# Reading the interface of a minibinder for D-beta-hydroxybutyrate dehydrogenase

The target was D-beta-hydroxybutyrate dehydrogenase from Gammaproteobacteria.

Target sequence: MQQVMLVGPAMMTQAVLPKMWEQNFGRIINIGSIHAMVASKYKSAYVAAKHGLIGFSKTIALETGDANITINTVCPAYVKTPLVEQQIAAQAKEHGLSEQQVIDTIMLAPMPKKAFIGLDEIHHTVTFLMADAARNITAQAIVIDGGWTAQ

Starting binder sequence: MSEEEELEKEYEEEIARSLIRTIIKELIREAEGGRTILLNVGEHESEQIDQEVEKDENGEVLSINLSLKKL

Co-folded model of the target and the binder:
């Protein structure tokens, strides 16, 4: 878990940095999770790896401060995928609840807005971070969570 | 790998595939301008992403293709 979810992004970053330095331009964008900021029970390896992306990004940002290179992490809450839909159905059957009840009271319970994060929200955030005007946004966790991590 | 870890990997892969499809035009456009963008999505994408760099006759970057091993 930790080797795949943290070491992989680190290796890819190190592989592209020489070219980014040559070009005096780079945008490194990690898709993380709110689990880079907070935790959930029974997900220690996942949480540790996602937190590790934040620490790694800070070090790279300091090392690349001389160039137009930025490194940031986009941290969404739950995105509704076919796999998540299958999990909702399974939990509904297991608990004798409707699928909407599973969504509202179990899966999205911590979210004030009670909404899955859309791929369009992630897409626009990534596009924003690629722009020239984002050149001083670096080492940041950009959270898309419907208010989950506000407490 | 535990069952929970496998499900988390599959979730990350689904997000990666969907996101790459929606932003691929932006990635190609930046590559045509000679700019390097690295998008890291999930643990599978970092190990299985082929970054194919296409160059013209002058060595200028035409495109950077990001593909998942399973796509």
């Amino acid at each position: 878990m930790q080797q795949v979810m943290l070491v992989g992004p680190a290796m890819m970053t190190q592989a592209v940095l020489p070219k980014m330095w040559e070009q005096n331009f780079g945008r490194i964008i990690n898709i993380g999770s709110i689990h880079a900021m907070v935790a959930s029970k029974y997900k220690s390896a996942y949480v540790a790896a996602k937190h590790g992306l934040i620490g790694f990004s800070k070090t790279i940002a300091l090392e690349t401060g001389d160039a137009n290179i930025t490194i940031n992490t986009v941290c969404p809450a739950y995105v509704k995928t076919p796999l998540v839909e299958q999990q909702i159905a399974a939990q509904a059957k297991e608990h004798g609840l409707s699928e909407q009840q599973v969504i509202d009271t179990i899966m999205l319970a911590p979210m004030p807005k009670k909404a899955f994060i859309g791929l369009d929200e992630i897409h626009h955030t990534v596009t924003f971070l690629m722009a020239d005007a984002a050149r001083n946004i670096t080492a940041q966790a950009i959270v898309i969570d419907g208010g989950w991590t506000a407490q | 790998m535990s069952e929970e870890e496998e499900l988390e990997k599959e979730y990350e892969e689904e997000i990666a595939r969907s996101l790459i499809r929606t932003i691929i035009k932006e990635l190609i456009r930046e590559a045509e301008g000679g700019r390097t963008i690295l998008l890291n999505v999930g643990e599978h994408e970092s190990e299985q992403i082929d970054q194919e760099v296409e160059k013209d006759e002058n060595g200028e970057v035409l495109s950077i293709n990001l593909s998942l091993k399973k796509l």

All structures and binding outcomes described here were predicted by computation, and none was measured.

## The binder's helix and first strand

Bottom line on E14K/S18A: predicted binding was about the same, so the starting design remained the current lead. In the binder's helix, E14 had hydrogen bonded to target T81 and the backbone of L83, whereas lysine only grazed target P82. A18 lay against target L119 as serine had. The glutamate's hydrogen bonds therefore seemed dispensable.

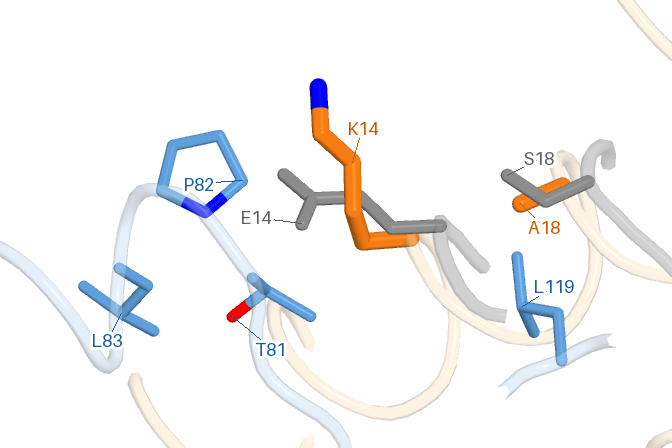
E14K/S18A near target T81, P82, L83 and L119, with old side chains gray, new ones orange and target residues blue. Here and below, any dashes link polar atoms that lie close in one sampled model; some don't hold up in repeat predictions, and the text doesn't count them.

When T22V/E43V was modeled, the complex was stabilized, and this variant became the current lead. Binder T22 had scarcely reached target H123, but the similarly sized, nonpolar valine rested against it. In a binder loop, V43 gave up most of the glutamate's contact with target V4 and M5. Closer helix packing was a plausible source of the gain, though neither change was tested alone.

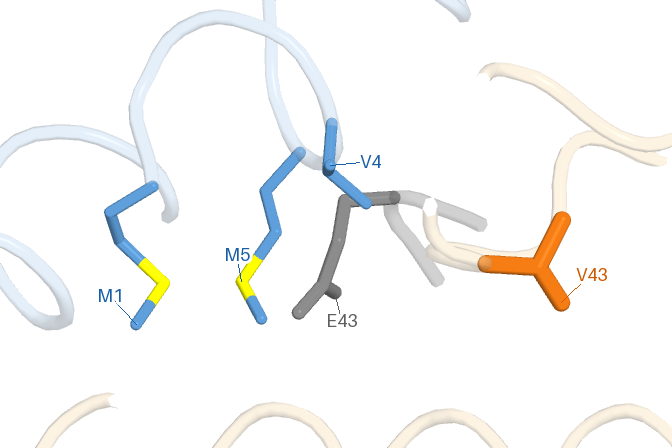
E43V near target M1, V4 and M5.

By the model's reckoning, E8Y/L39I was a weaker binder than the current lead. Binder Y8 replaced a salt bridge to target K43 with a hydrogen bond, while touching target M1 and Y46. On the binder's first strand, L39 had reached target I29, I31 and V126, but isoleucine, which branches nearer the backbone, met only I31. Either loss could have mattered.

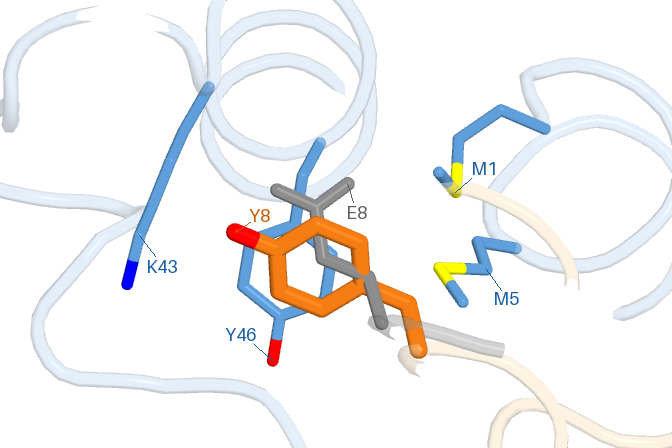
E8Y near target M1, M5, K43 and Y46.

Relative to the current lead, E6R/E10R made the predicted interaction stronger, and both changes were carried forward. Binder E10 had only brushed target L83, while the longer arginine lay against it and hydrogen bonded to target Q86. Binder position 6 had no lasting contact before or after, so any contribution from it was probably indirect.

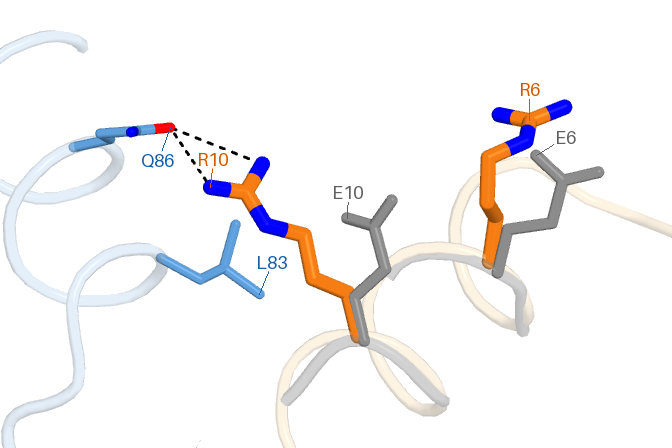
E10R and E6R, shown with target L83 and Q86.

## The nonpolar center and its flanks

According to the structural model, L19E/R35K/L39A greatly decreased binding, and the binder could no longer be placed reliably. In the current lead, L19 contacted target I31, I122 and H123, L39 also met I31, and R35 formed a salt bridge with target D132. Putting a charge into that largely nonpolar patch while shortening L39 was a likely cause, although lysine may also have been a poor substitute for arginine.

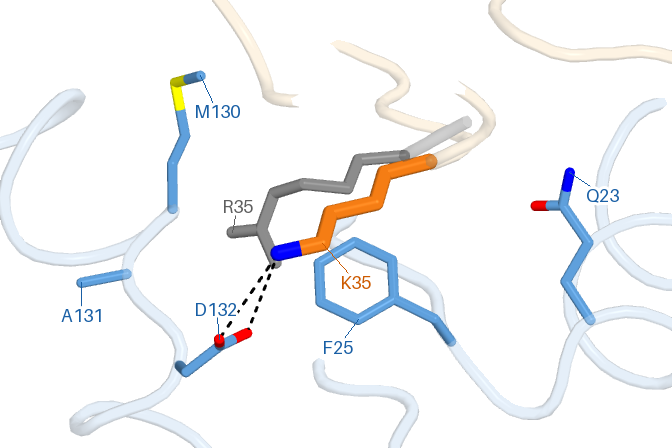
R35K near target Q23, F25, M130, A131 and D132.

Benchmarked against the current lead, E32D/I37V ranked lower for predicted binding. Binder position 32 had no stable contact with either acid. The smaller V37 still met target R27 and M130 but no longer reached F25, and binder R35 lost its hydrogen bond to the backbone of target M130. This suggested a looser fit at the start of the strand.

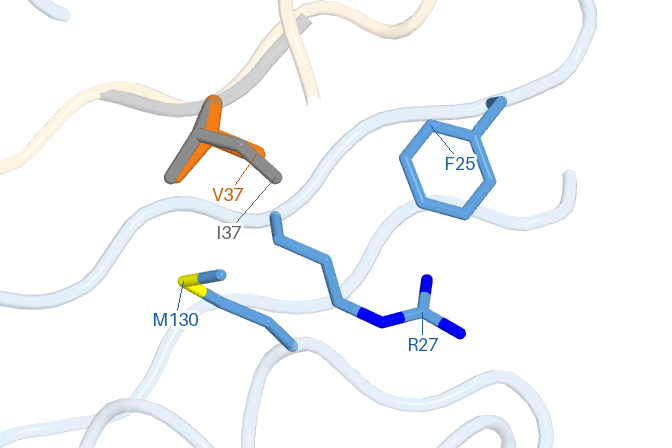
I37V near target F25, R27 and M130.

The bottom line on E14V/R35N/H44V/E45L was far poorer predicted binding. Binder N35 stayed against target F25 but lost the arginine's bonds to M130 and D132. Binder V14 lost the hydrogen bonds to target T81 and L83, V44 left target G8 and P9, and L45 left target V4. Since E14K had shed the same hydrogen bonds without evident cost, suspicion fell more on the other losses.

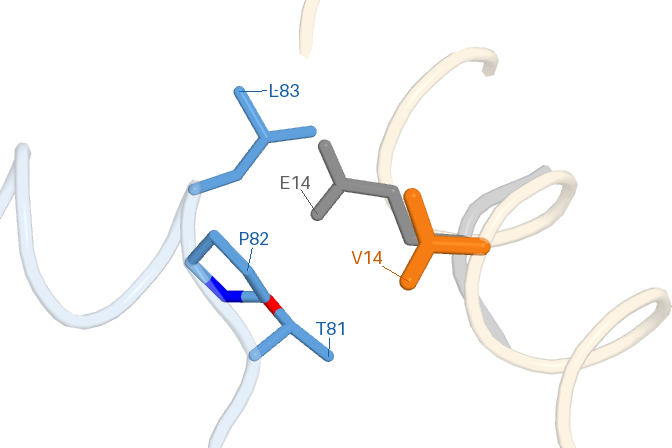
E14V near target T81, P82 and L83.

When E8N/R35L/E60K was modeled, the complex was severely destabilized, with no dependable bound arrangement. The current lead's E8 and R35 had formed salt bridges with target K43 and D132, respectively, which neutral replacements could not reproduce. Losing both may have been too much, although a role for the binder's loop change E60K could not be excluded.

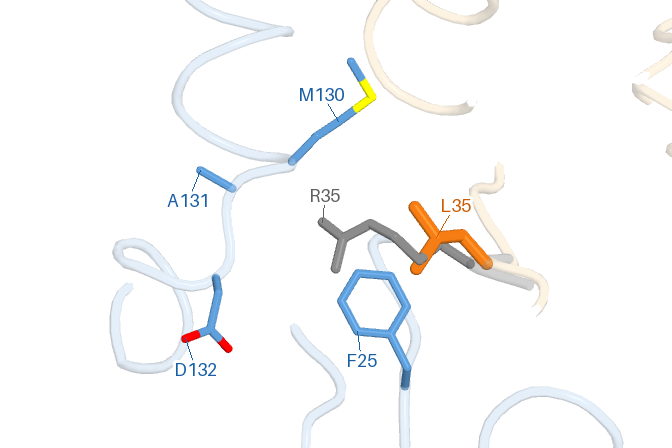
R35L near target F25, M130, A131 and D132.

By the model's reckoning, E8R/Y11E bound far more weakly than the current lead. Binder R8 put a positive charge beside target K43, where there had been a salt bridge. Binder Y11 had hydrogen bonded to the backbone of target V79 and rested on T81 and V84, whereas glutamate met only L83. The salt bridge from binder E4 to target K43 also disappeared. Repulsion and removal of the aromatic ring probably both hurt.

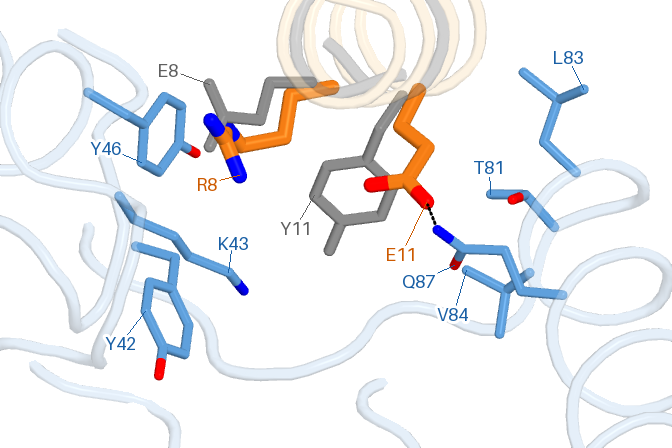
Y11E and E8R near target residues including K43, Y46, T81, L83 and V84.

## The binder's loops and strands

Relative to the current lead, E32D/G34A/N65R strengthened the predicted interaction, and all three changes were kept. Binder A34 leaned against target Q23, replacing a hydrogen bond from the glycine backbone. Binder D32 sat near the like charge of target D132, and R65 made no persistent contact. Elsewhere, binder S18 gained a hydrogen bond to target H123 and L19 reached target V126, while R10 lost its bond to target Q86. The benefit may have come from this resettling of the helix.

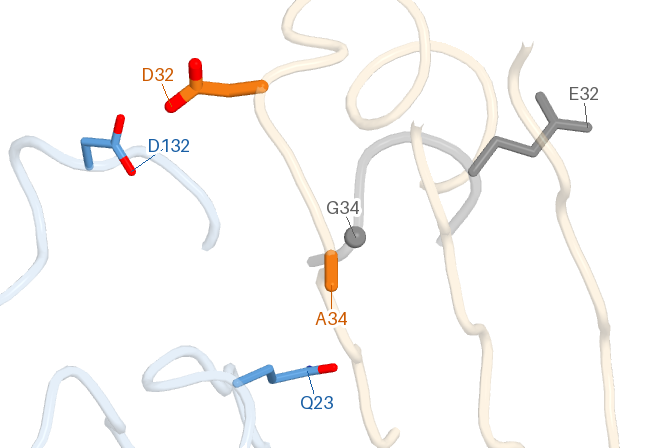
G34A and E32D near target Q23 and D132.

According to the structural model, R10E/V43E/E47Y/R65E increased binding, making this variant the current lead. Binder positions 10 and 43 returned to their original glutamates, the former giving up target L83 and the latter target A49 and L53. None of the new side chains held a steady contact, and binder Y11 and E14 each lost a hydrogen bond. The contacts did not explain the improvement.

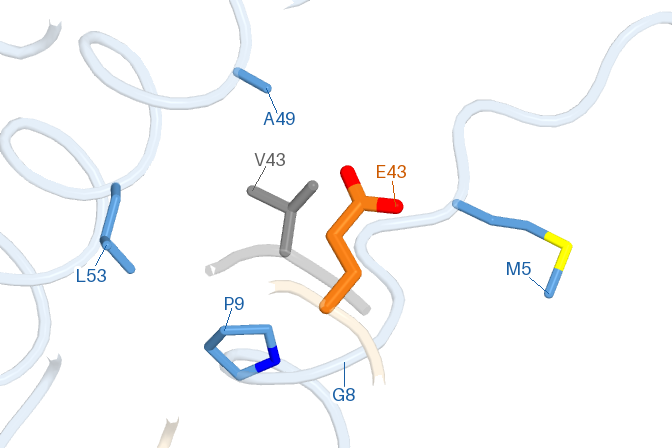
V43E near target M5, G8, P9, A49 and L53.

Benchmarked against the current lead, Y11M/L39E/D50E ranked far lower for predicted binding and gave no trustworthy placement. Before the changes, binder Y11 had covered target V79 and T81, L39 had touched target I31, and D50 had formed a salt bridge with target K19. Because D50E preserved its charge, likelier causes were the loss of the ring and the arrival of a carboxylate beside nonpolar I31.

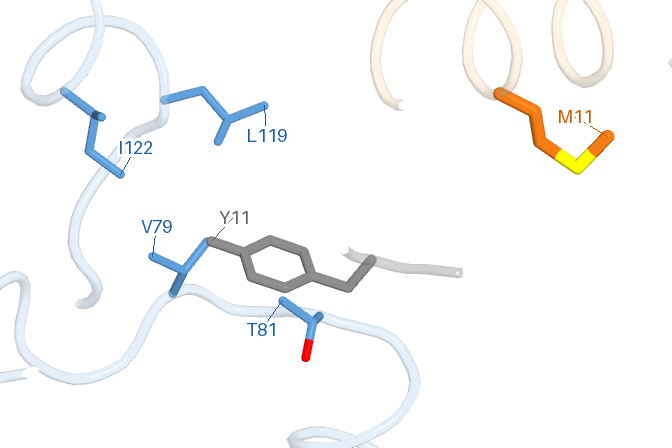
Y11M laid onto the earlier design's pose, near target V79, T81, L119 and I122.

## The surface around target F25 and M130

Bottom line on E4L/A34R/R35L: poorer predicted binding than the current lead. Binder L4 had only a faint version of the glutamate's contact with target L83, and R34 touched target Q23 as alanine had. Binder L35 remained against target F25 but lost the salt bridge to D132. As with asparagine earlier, touching F25 seemed insufficient to replace the arginine.

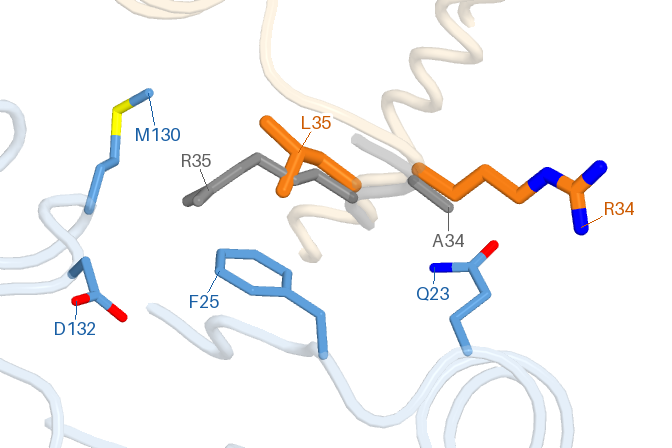
R35L and A34R near target Q23, F25, M130 and D132.

When E4F/I37V was modeled, the stability of the complex was essentially unaffected, and the current lead stood. Binder F4 merely skimmed target L83, while V37 traded firm contact with target R27 and M130 for glancing contact with those residues, M20 and I29. I37V had earlier been part of a setback, but by now binder I37 no longer lay against target F25, so it perhaps had less to lose.

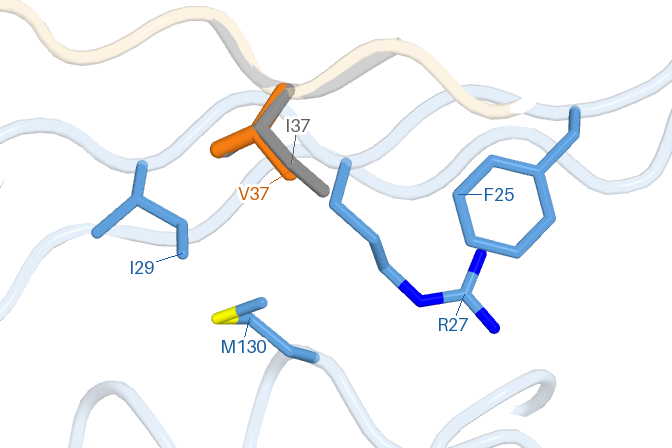
I37V near target F25, R27, I29 and M130.

By the model's reckoning, I37M/L71F was about as good a binder as the current lead, and it was not carried forward. Binder M37 kept target R27 and M130 and added I29. At the binder's C-terminus, F71 kept target M12 and added A15 and V16. Touching more nonpolar surface apparently brought no net benefit here.

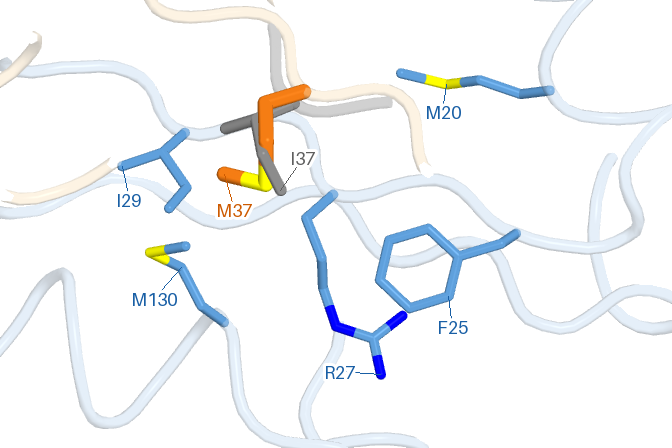
I37M near target M20, F25, R27, I29 and M130.

Relative to the current lead, E8L/I23F/E26S weakened the predicted interaction. Binder L8 settled against target L83, which glutamate had hardly reached, and F23 added target I29 to the existing contacts with V126 and M130. However, the short S26 lost target T127, binder L19 lost target I122, and binder E30 approached the like charge of target D132. The bulky ring may have nudged the helix out of position, though no variant isolated it.

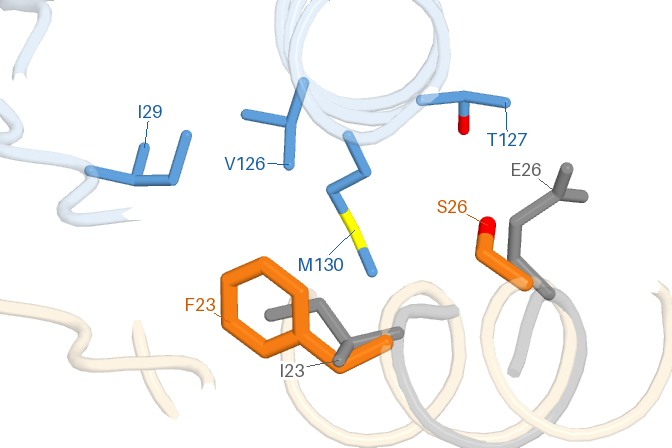
I23F and E26S near target I29, V126, T127 and M130.

## The interface as a whole

The best design was the one produced by R10E/V43E/E47Y/R65E. It differed from the start by E6R/T22V/E32D/G34A/E47Y/N65E and was predicted to bind far better, with a confidently modeled interface.

Final binder sequence: MSEEERLEKEYEEEIARSLIRVIIKELIREADGARTILLNVGEHESYQIDQEVEKDENGEVLSIELSLKKL

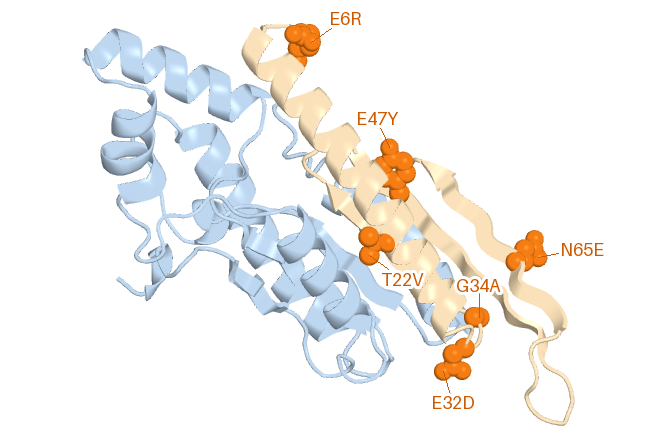
The whole final complex, with the target pale blue, the binder pale orange and side chains that differ from the start as orange spheres.

The predictions favored a binder that paired a strand with the target's strand and laid a helix alongside it. Binder T36, L38 and N40 made the backbone hydrogen bonds to target R27, I29 and I31, with L38 also fitting against target M12, T13, V16 and I28. These positions were never varied, so their importance was inferred from structure alone.

At the center, the favored side chains were aliphatic: binder L19 and L39 against target I31, V22 against target H123, and I23 against target V126 and M130. On the flanks, the better designs kept an aromatic Y11 over target V79 and T81, and an arginine at binder position 35 that both touched target F25 and paired with D132. Binder position 37 accepted valine or methionine in the final setting, and contacts from positions 10 and 43 proved expendable.

The predictions argued against acids at binder positions 19 and 39, against replacing Y11 or R35, and against a positive charge facing target K43. Every variant that replaced binder E8 also fell behind, although that residue ended with little contact. Because changes always came in groups, these preferences remained inferences. Overall, the predictions favored preserving the nonpolar center and its flanking tyrosine and arginine over enlarging side chains to touch more of the target.